Interviewer: Which surface of the target does this binder cover? The target is a DUF4177 domain-containing protein from Acidobacteriota, and the binder is a nanobody of 124 residues.
Target sequence: MQFEYLVCQTQYSRVTFANGEWQGSVPLNAGDSQAALDSCPQVWDYLNQAGRAGWQLITAAHATITNEGQTSQVSYQLFLRRERMSDTSF
Starting nanobody sequence: QVQLQESGGGLVQAGGSLRLSCATSTHNLRAWAMAWFRQAPGKEREFVAVLWRNLDDTDYANSVKNRFTISRDNAKNTVYLQMNSLKPEDTAVYYCAATPGTITYLTAEEFDNWGQGTQVTVSS

Modelled complex:
Amino acid sequence: MQFEYLVCQTQYSRVTFANGEWQGSVPLNAGDSQAALDSCPQVWDYLNQAGRAGWQLITAAHATITNEGQTSQVSYQLFLRRERMSDTSF
Amino acid sequence: QVQLQESGGGLVQAGGSLRLSCATSTHNLRAWAMAWFRQAPGKEREFVAVLWRNLDDTDYANSVKNRFTISRDNAKNTVYLQMNSLKPEDTAVYYCAATPGTITYLTAEEFDNWGQGTQVTVSS
Repeated sequence: MQFEYLVCQTQYSRVTFANGEWQGSVPLNAGDSQAALDSCPQVWDYLNQAGRAGWQLITAAHATITNEGQTSQVSYQLFLRRERMSDTSF
Repeated sequence: QVQLQESGGGLVQAGGSLRLSCATSTHNLRAWAMAWFRQAPGKEREFVAVLWRNLDDTDYANSVKNRFTISRDNAKNTVYLQMNSLKPEDTAVYYCAATPGTITYLTAEEFDNWGQGTQVTVSS
């Protein structure tokens, strides 16, 4: 049995990155970081969608985001897995 | 708001194949739920296929499962619908739809951006 993993980063209630990929519909480099953040999916919407696709949340880890030497943001890493689909196993 | 433009429709014989394209104006296509709907004359617009936002997962209407495949090319900001084993019942105007919002029921009301449609006609 093989698993694949999806590791997400959150900022406040938003999923910002998944396996290194930006998740917002407004590009991160568009010059408006708040609009970019607000365009990211809400954590509960993301997890419900992921669950429909077979992903199971394994754990969440509190993450510290340092901004100019100070912790300034609520952040988590979310660790999801699902069973890897392979060719017919008979 | 995103602009959507379908292409690739046409006349094809039953059993044939056709690939529809939906060009999008977004620079981050991955972050949008993308779907195809179709509307035959005198019928309501019906769900065909969806590519869920962010998580490369797909879902299909039962009538097209295993015959149609939705996909995307993020570099070209384009979504495709590969239609194989076409039947006369697949004759319809096909619409590309998009939303960055939450979808639960796969209904047309959940999508807030639409293309103008492309006609697909499958002859016997």

Designer: It covers a patch where a helix meets neighbouring loops. The helix offers Tyr46, Gln49, Ala50, Arg52 and Ala53, with Asp45 at one side; the loops add Trp22 to Ser25 and Cys40 to Gln42. So there is a greasy area, a positive charge at Arg52 and a negative one at Asp45. The nanobody reaches them with its three variable loops, CDR1, CDR2 and CDR3, numbered here straight along the chain. The structures and the binding effects are all computed estimates, and only experiments could confirm them.

Interviewer: The first candidate has two CDR2 changes: asparagine 54 to glycine and aspartate 57 to asparagine. What happens?

Designer: Predicted binding is reduced, so the starting design stays the best so far. Asparagine 54 touches the target's Gln23 and aspartate 57 touches Ala53; afterwards the model gives neither new residue a dependable position. Glycine has no side chain to offer Gln23, which may contribute, but the pair can't be separated here.

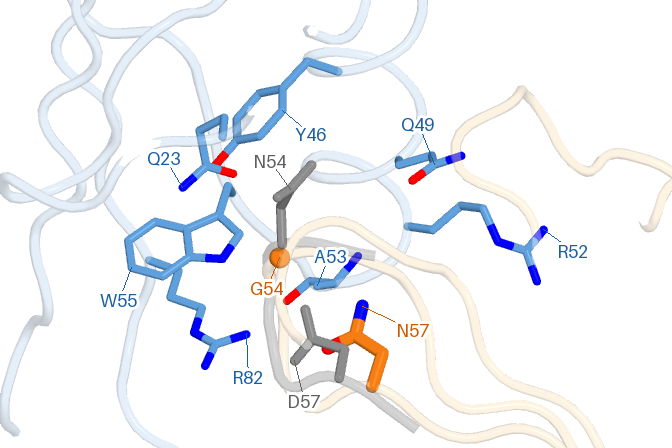
Asparagine 54 to glycine and aspartate 57 to asparagine, near the target's Gln23, Gln49, Arg52 and Ala53; old side chains are gray, new ones orange and target residues blue. Dashes in these pictures mark polar contacts in a single prediction; some don't hold up in repeat predictions, and the text doesn't count them.

Interviewer: Next, a single CDR2 change: aspartate 59 to valine.

Designer: This is predicted to weaken binding, and it is not kept. Aspartate 59 forms a salt bridge with the target's Arg52. Valine carries no charge, so losing that attraction is the likely reason, although the new residue's placement is uncertain.

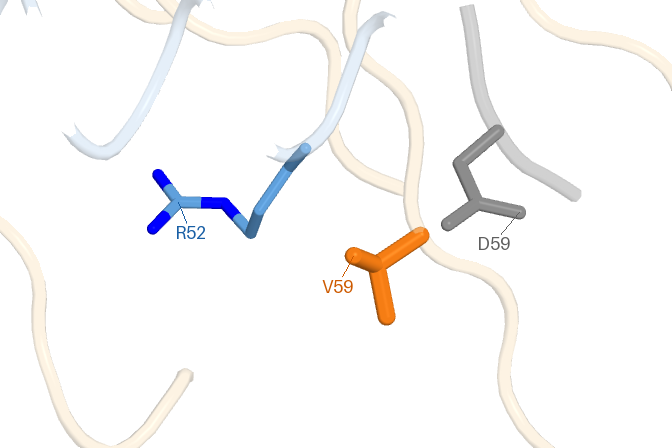
Aspartate 59 to valine, beside the target's Arg52.

Interviewer: Now one change in each loop: tryptophan 32 to tyrosine in CDR1, leucine 55 to phenylalanine in CDR2, and threonine 102 to glycine in CDR3.

Designer: Predicted affinity falls, and all three are dropped. Before the change, tryptophan 32 rests on Ser25, leucine 55 sits among Tyr46, Gln49 and Ala50, and threonine 102 hydrogen-bonds to Asp45. The new arrangement can't be read reliably. Glycine's missing side chain may cost the contact with Asp45, but any of the three could be to blame.

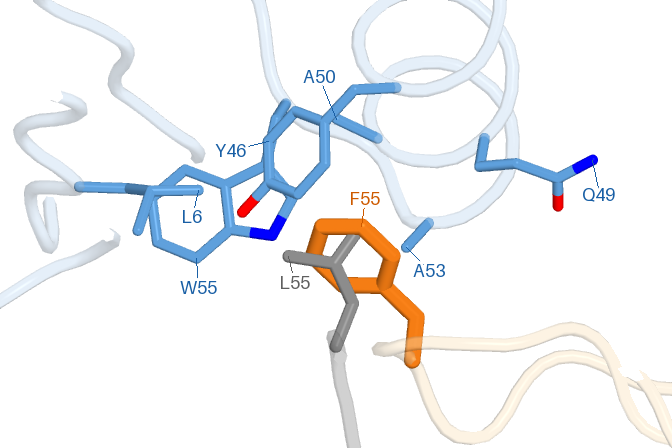
Leucine 55 to phenylalanine, among the target's Leu6, Tyr46, Gln49, Ala50, Ala53 and Trp55.

Interviewer: And arginine 30 to asparagine with alanine 31 to leucine, both in CDR1, plus aspartate 57 to tyrosine in CDR2?

Designer: The trio is expected to reduce affinity, so the starting design still leads. Arginine 30 pairs with the target's Glu21, alanine 31 lies against Ser25, and aspartate 57 touches Ala53. Neutral asparagine can't keep the charge pairing with Glu21, which may matter; the model doesn't place the new residues firmly enough to say more.

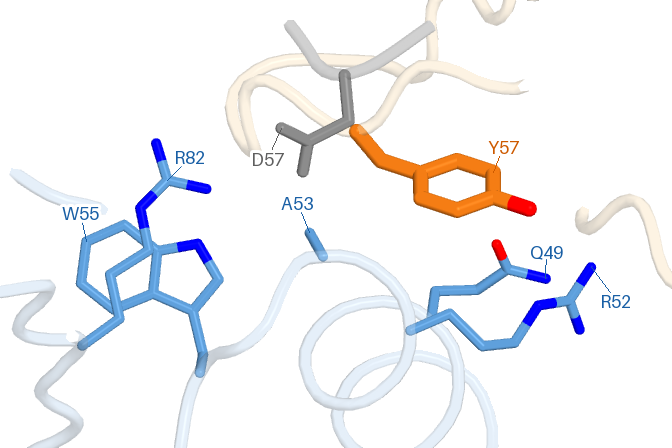
Aspartate 57 to tyrosine, near the target's Gln49, Arg52, Ala53 and Trp55.

Interviewer: The next candidate changes only CDR3: threonine 104 to arginine.

Designer: Predicted binding is improved, and arginine 104 is carried forward. The contacts don't explain why, because neither threonine nor arginine holds the target steadily here. Elsewhere, aspartate 57 gains a hydrogen bond to Gln49, while tryptophan 52 loses its contact with Gln49 and aspartate 59 its salt bridge with Arg52.

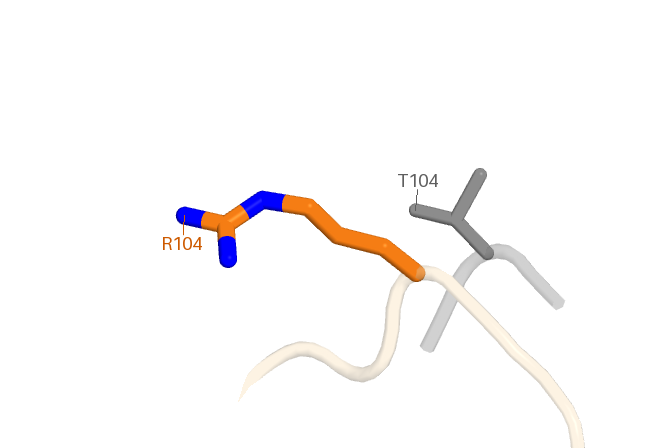
Threonine 104 to arginine, with no target residue close enough to be drawn.

Interviewer: From there, aspartate 57 to asparagine comes back, this time with arginine 104 to histidine.

Designer: Together they are predicted to be advantageous, and both are kept. Asparagine 57 retains the hydrogen bond to Gln49 and the contact with Ala53, probably because it is polar and close in size to aspartate. Histidine 104 gains a hydrogen bond to Asp45. The benefit can't be divided between them, but asparagine 57 is clearly compatible with a better design.

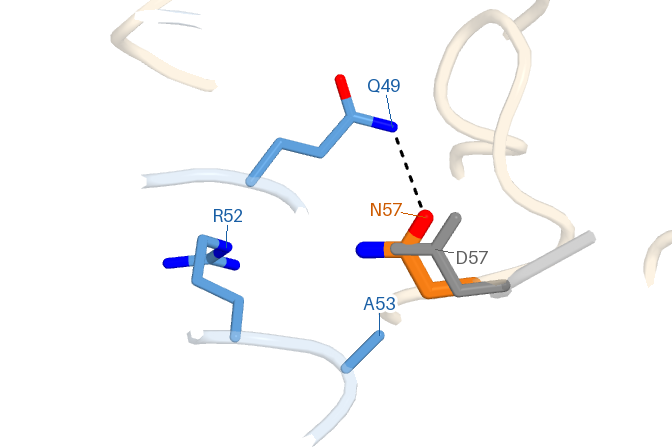
Aspartate 57 to asparagine, near the target's Gln49, Arg52 and Ala53.

Interviewer: Leucine 55 to phenylalanine also returns, now alone.

Designer: Here it is expected to enhance affinity, and phenylalanine 55 joins the best design so far. Leucine touches Tyr46, Gln49 and Ala50; phenylalanine keeps those and adds Leu6, Ala53 and Trp55. A larger aromatic side chain probably fills this greasy area better. There are trades nearby: asparagine 54 now touches Tyr46 and asparagine 57 touches Arg52, while arginine 53 loses a backbone hydrogen bond to Gln49.

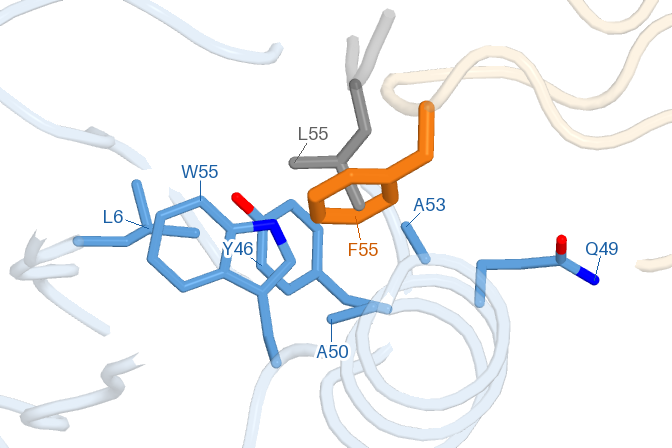
Leucine 55 to phenylalanine, surrounded by the target's Leu6, Tyr46, Gln49, Ala50, Ala53 and Trp55.

Interviewer: What about asparagine 28 to aspartate in CDR1 with aspartate 59 to asparagine in CDR2?

Designer: This pair is predicted to be strongly damaging, and neither change is kept. Asparagine 28 hydrogen-bonds to the backbone of Gly24, and aspartate 59 pairs with Arg52. Asparagine 59 has no charge for Arg52, a plausible cause that fits the earlier valine result, though aspartate 28 may contribute.

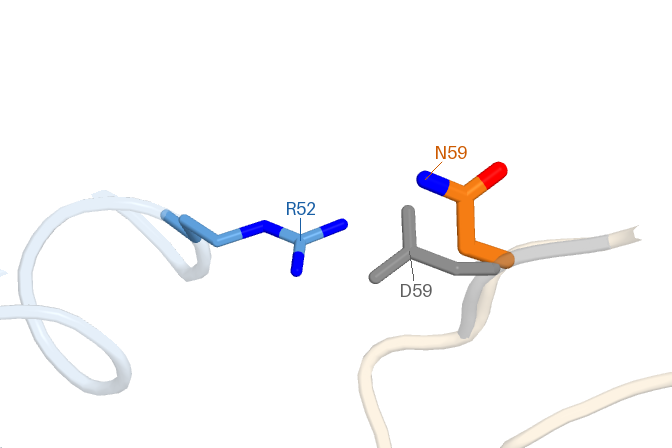
Aspartate 59 to asparagine, laid onto the earlier design's position beside the target's Arg52.

Interviewer: Then three CDR2 changes: tryptophan 52 to lysine, arginine 53 to histidine and threonine 58 to leucine.

Designer: Predicted affinity falls steeply, and the best design so far is unchanged. Tryptophan 52 lies on Gln49. Arginine 53 hydrogen-bonds to the backbones of Gln23 and Ser39 and rests on Pro41, while threonine 58 uses its own backbone to bond with Arg52. Histidine is shorter than arginine and may not span the same contacts, but the three effects can't be told apart.

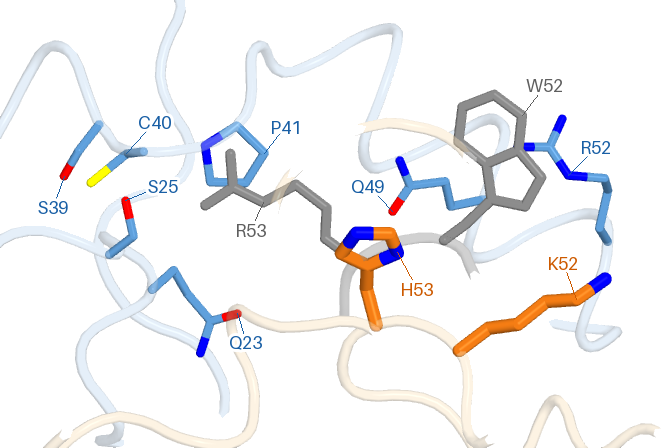
Tryptophan 52 to lysine and arginine 53 to histidine, near the target's Gln23, Ser39, Pro41 and Gln49.

Interviewer: Arginine 53 to phenylalanine and asparagine 54 to tryptophan?

Designer: Predicted binding is much reduced, so both are set aside. The pair replaces arginine 53's bonds to the Gln23 and Ser39 backbones, and asparagine 54's hydrogen bond to Gln23 and contact with Tyr46. Phenylalanine's side chain can't hydrogen-bond as arginine's does, which probably hurts, but the share of each change is unknown.

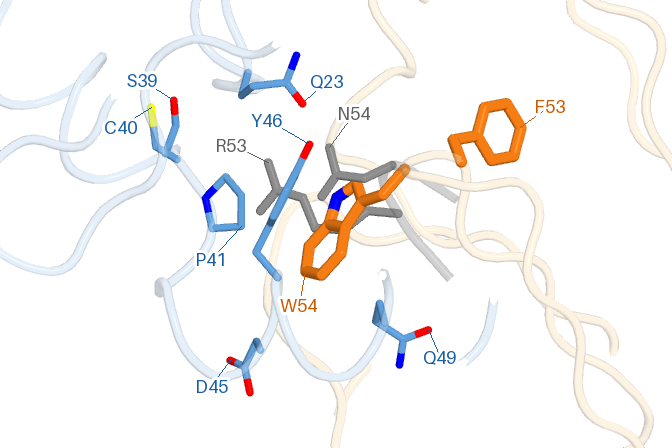
Arginine 53 to phenylalanine and asparagine 54 to tryptophan, near the target's Gln23, Ser39, Pro41 and Tyr46.

Interviewer: In CDR3, proline 100 to glycine goes with threonine 102 to serine.

Designer: The pair is predicted to strengthen binding, and both changes are carried forward. Serine 102 keeps the hydrogen bond to Asp45, plausibly because it retains a hydroxyl group. Position 100 touches Ser25 only lightly before, and lightly touches Ser25 and Ser39 after. Asparagine 28 loses its bond to Gly24, so that contact does not seem essential.

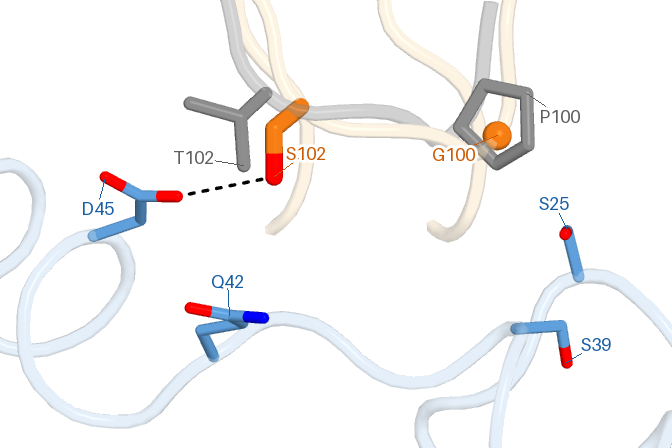
Proline 100 to glycine and threonine 102 to serine, near the target's Ser25, Ser39 and Asp45.

Interviewer: Back in CDR2, arginine 53 to serine with asparagine 54 to aspartate.

Designer: That is expected to reduce affinity sharply, and neither is kept. Serine 53 holds nothing steadily, giving up the Gln23 and Ser39 backbones and Pro41; it is probably too short. Aspartate 54 still touches Tyr46 but loses the hydrogen bond to Gln23.

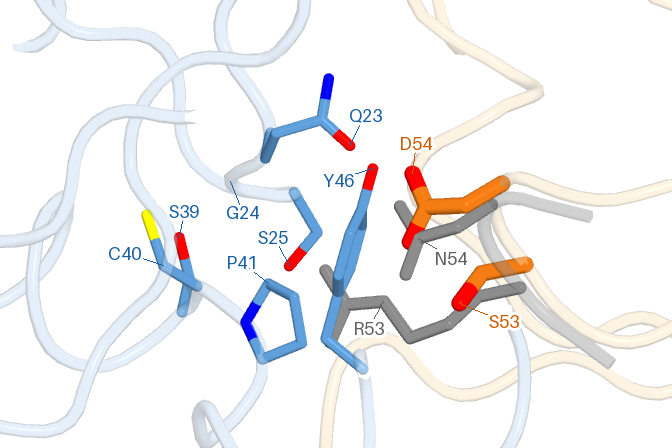
Arginine 53 to serine and asparagine 54 to aspartate, near the target's Gln23, Ser39, Pro41 and Tyr46.

Interviewer: Now alanine 33 to threonine in CDR1, with histidine 104 to arginine and tyrosine 105 to aspartate in CDR3.

Designer: Predicted affinity rises, and all three join the best design so far. None of the new residues holds the target steadily, and histidine 104 had only a faint touch on Asp45 to lose. Glycine 100 gains a backbone hydrogen bond to Ser25, but the contacts don't show which change helps.

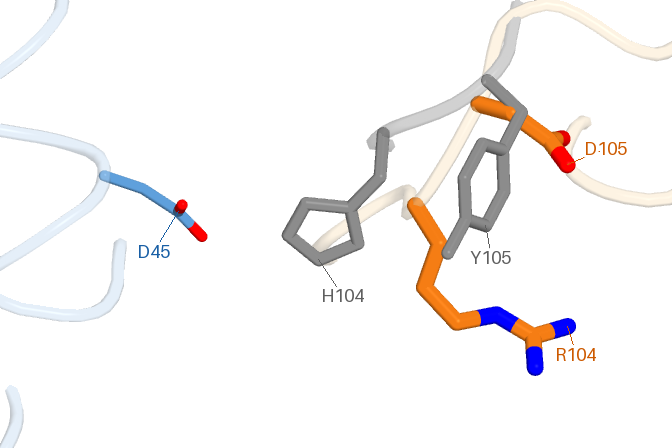
Histidine 104 to arginine and tyrosine 105 to aspartate, near the target's Asp45.

Interviewer: Phenylalanine 55 to tryptophan, aspartate 59 to threonine and serine 102 to proline?

Designer: The combination is predicted to be severely damaging, and it is dropped. It disturbs phenylalanine 55's greasy contacts, the salt bridge to Arg52 and the hydrogen bond to Asp45 at once. Uncharged threonine can't replace the salt bridge, a likely part of the loss; tryptophan 55 can't be judged separately.

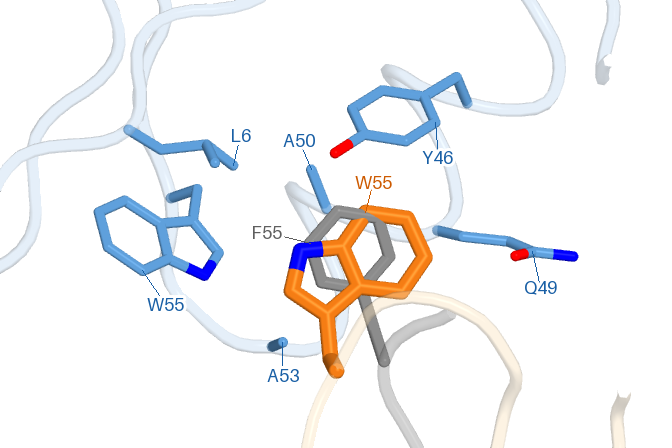
Phenylalanine 55 to tryptophan, among the target's Leu6, Tyr46, Gln49, Ala50, Ala53 and Trp55.

Interviewer: A lone CDR3 change, glycine 101 to lysine.

Designer: Predicted binding is essentially unchanged, so the change is tolerated but not carried forward. Neither residue has a steady contact with the target, which fits the flat result.

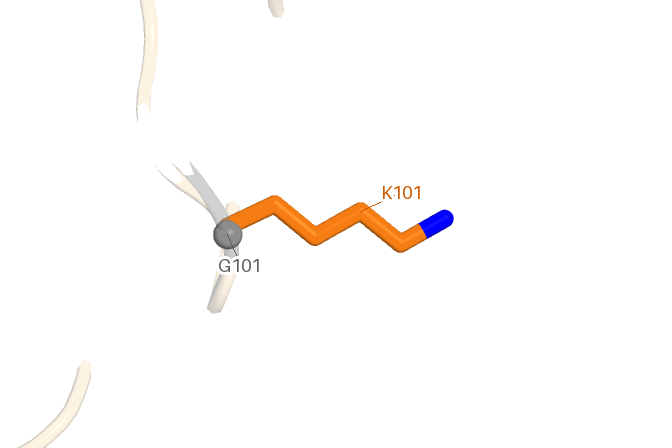
Glycine 101 to lysine, with no target residue close enough to be drawn.

Interviewer: And alanine 31 to leucine in CDR1 with tryptophan 52 to asparagine in CDR2?

Designer: The pair is predicted to weaken binding, and it is not kept. Leucine 31 shifts from Ser25 to Gln23, while asparagine 52 still touches Gln49. Arginine 53 loses its bond to Ser39's backbone, and glycine 100 its backbone bond to Ser25. Leucine's extra bulk may disturb this area, but asparagine 52 could be responsible too.

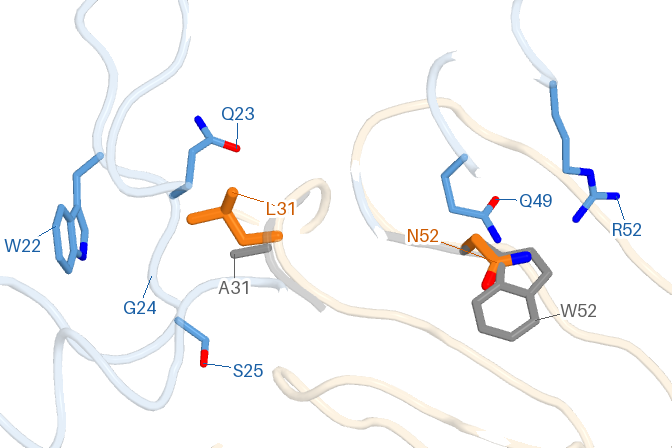
Alanine 31 to leucine and tryptophan 52 to asparagine, near the target's Gln23, Ser25 and Gln49.

Interviewer: Which design finishes as the best, and what does this target want from a binder?

Designer: The best is the one with threonine 33, phenylalanine 55, asparagine 57, glycine 100, serine 102, arginine 104 and aspartate 105. Its predicted binding is far better than the starting design's.
Final nanobody sequence: QVQLQESGGGLVQAGGSLRLSCATSTHNLRAWTMAWFRQAPGKEREFVAVLWRNFDNTDYANSVKNRFTISRDNAKNTVYLQMNSLKPEDTAVYYCAATGGSIRDLTAEEFDNWGQGTQVTVSS

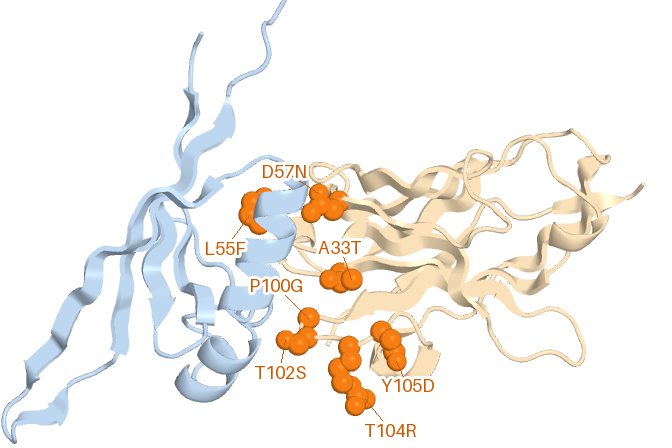
The whole final complex, with the target in pale blue, the binder in pale orange and the side chains that differ from the start as orange spheres.

Designer: CDR2 carries most of the interface. The predictions favor phenylalanine at 55, against the greasy surface around Tyr46, Ala50 and Trp55; tryptophan there remains unresolved. They favor a negative charge at 59 for Arg52: valine alone weakens predicted binding, and asparagine and threonine appear only in losing groups. Arginine 53 and asparagine 54 look worth keeping, since every candidate replacing either does worse, though always alongside other changes. At 57, asparagine suits Gln49 and Arg52, while tyrosine appears only in a losing group.

In CDR3, a small residue with a hydroxyl at 102 suits Asp45; glycine and proline there come only in losing groups. Glycine 100 is favored only as serine 102's partner. Arginine 104 helps on its own without a visible contact, so its reason stays open, as do the separate roles of threonine 33 and aspartate 105. In CDR1, leucine at 31 is best avoided for now, having lost in both its combinations. Overall, the predictions favor filling the greasy patch, matching the charge at Arg52 and leaving arginine 53's contacts alone.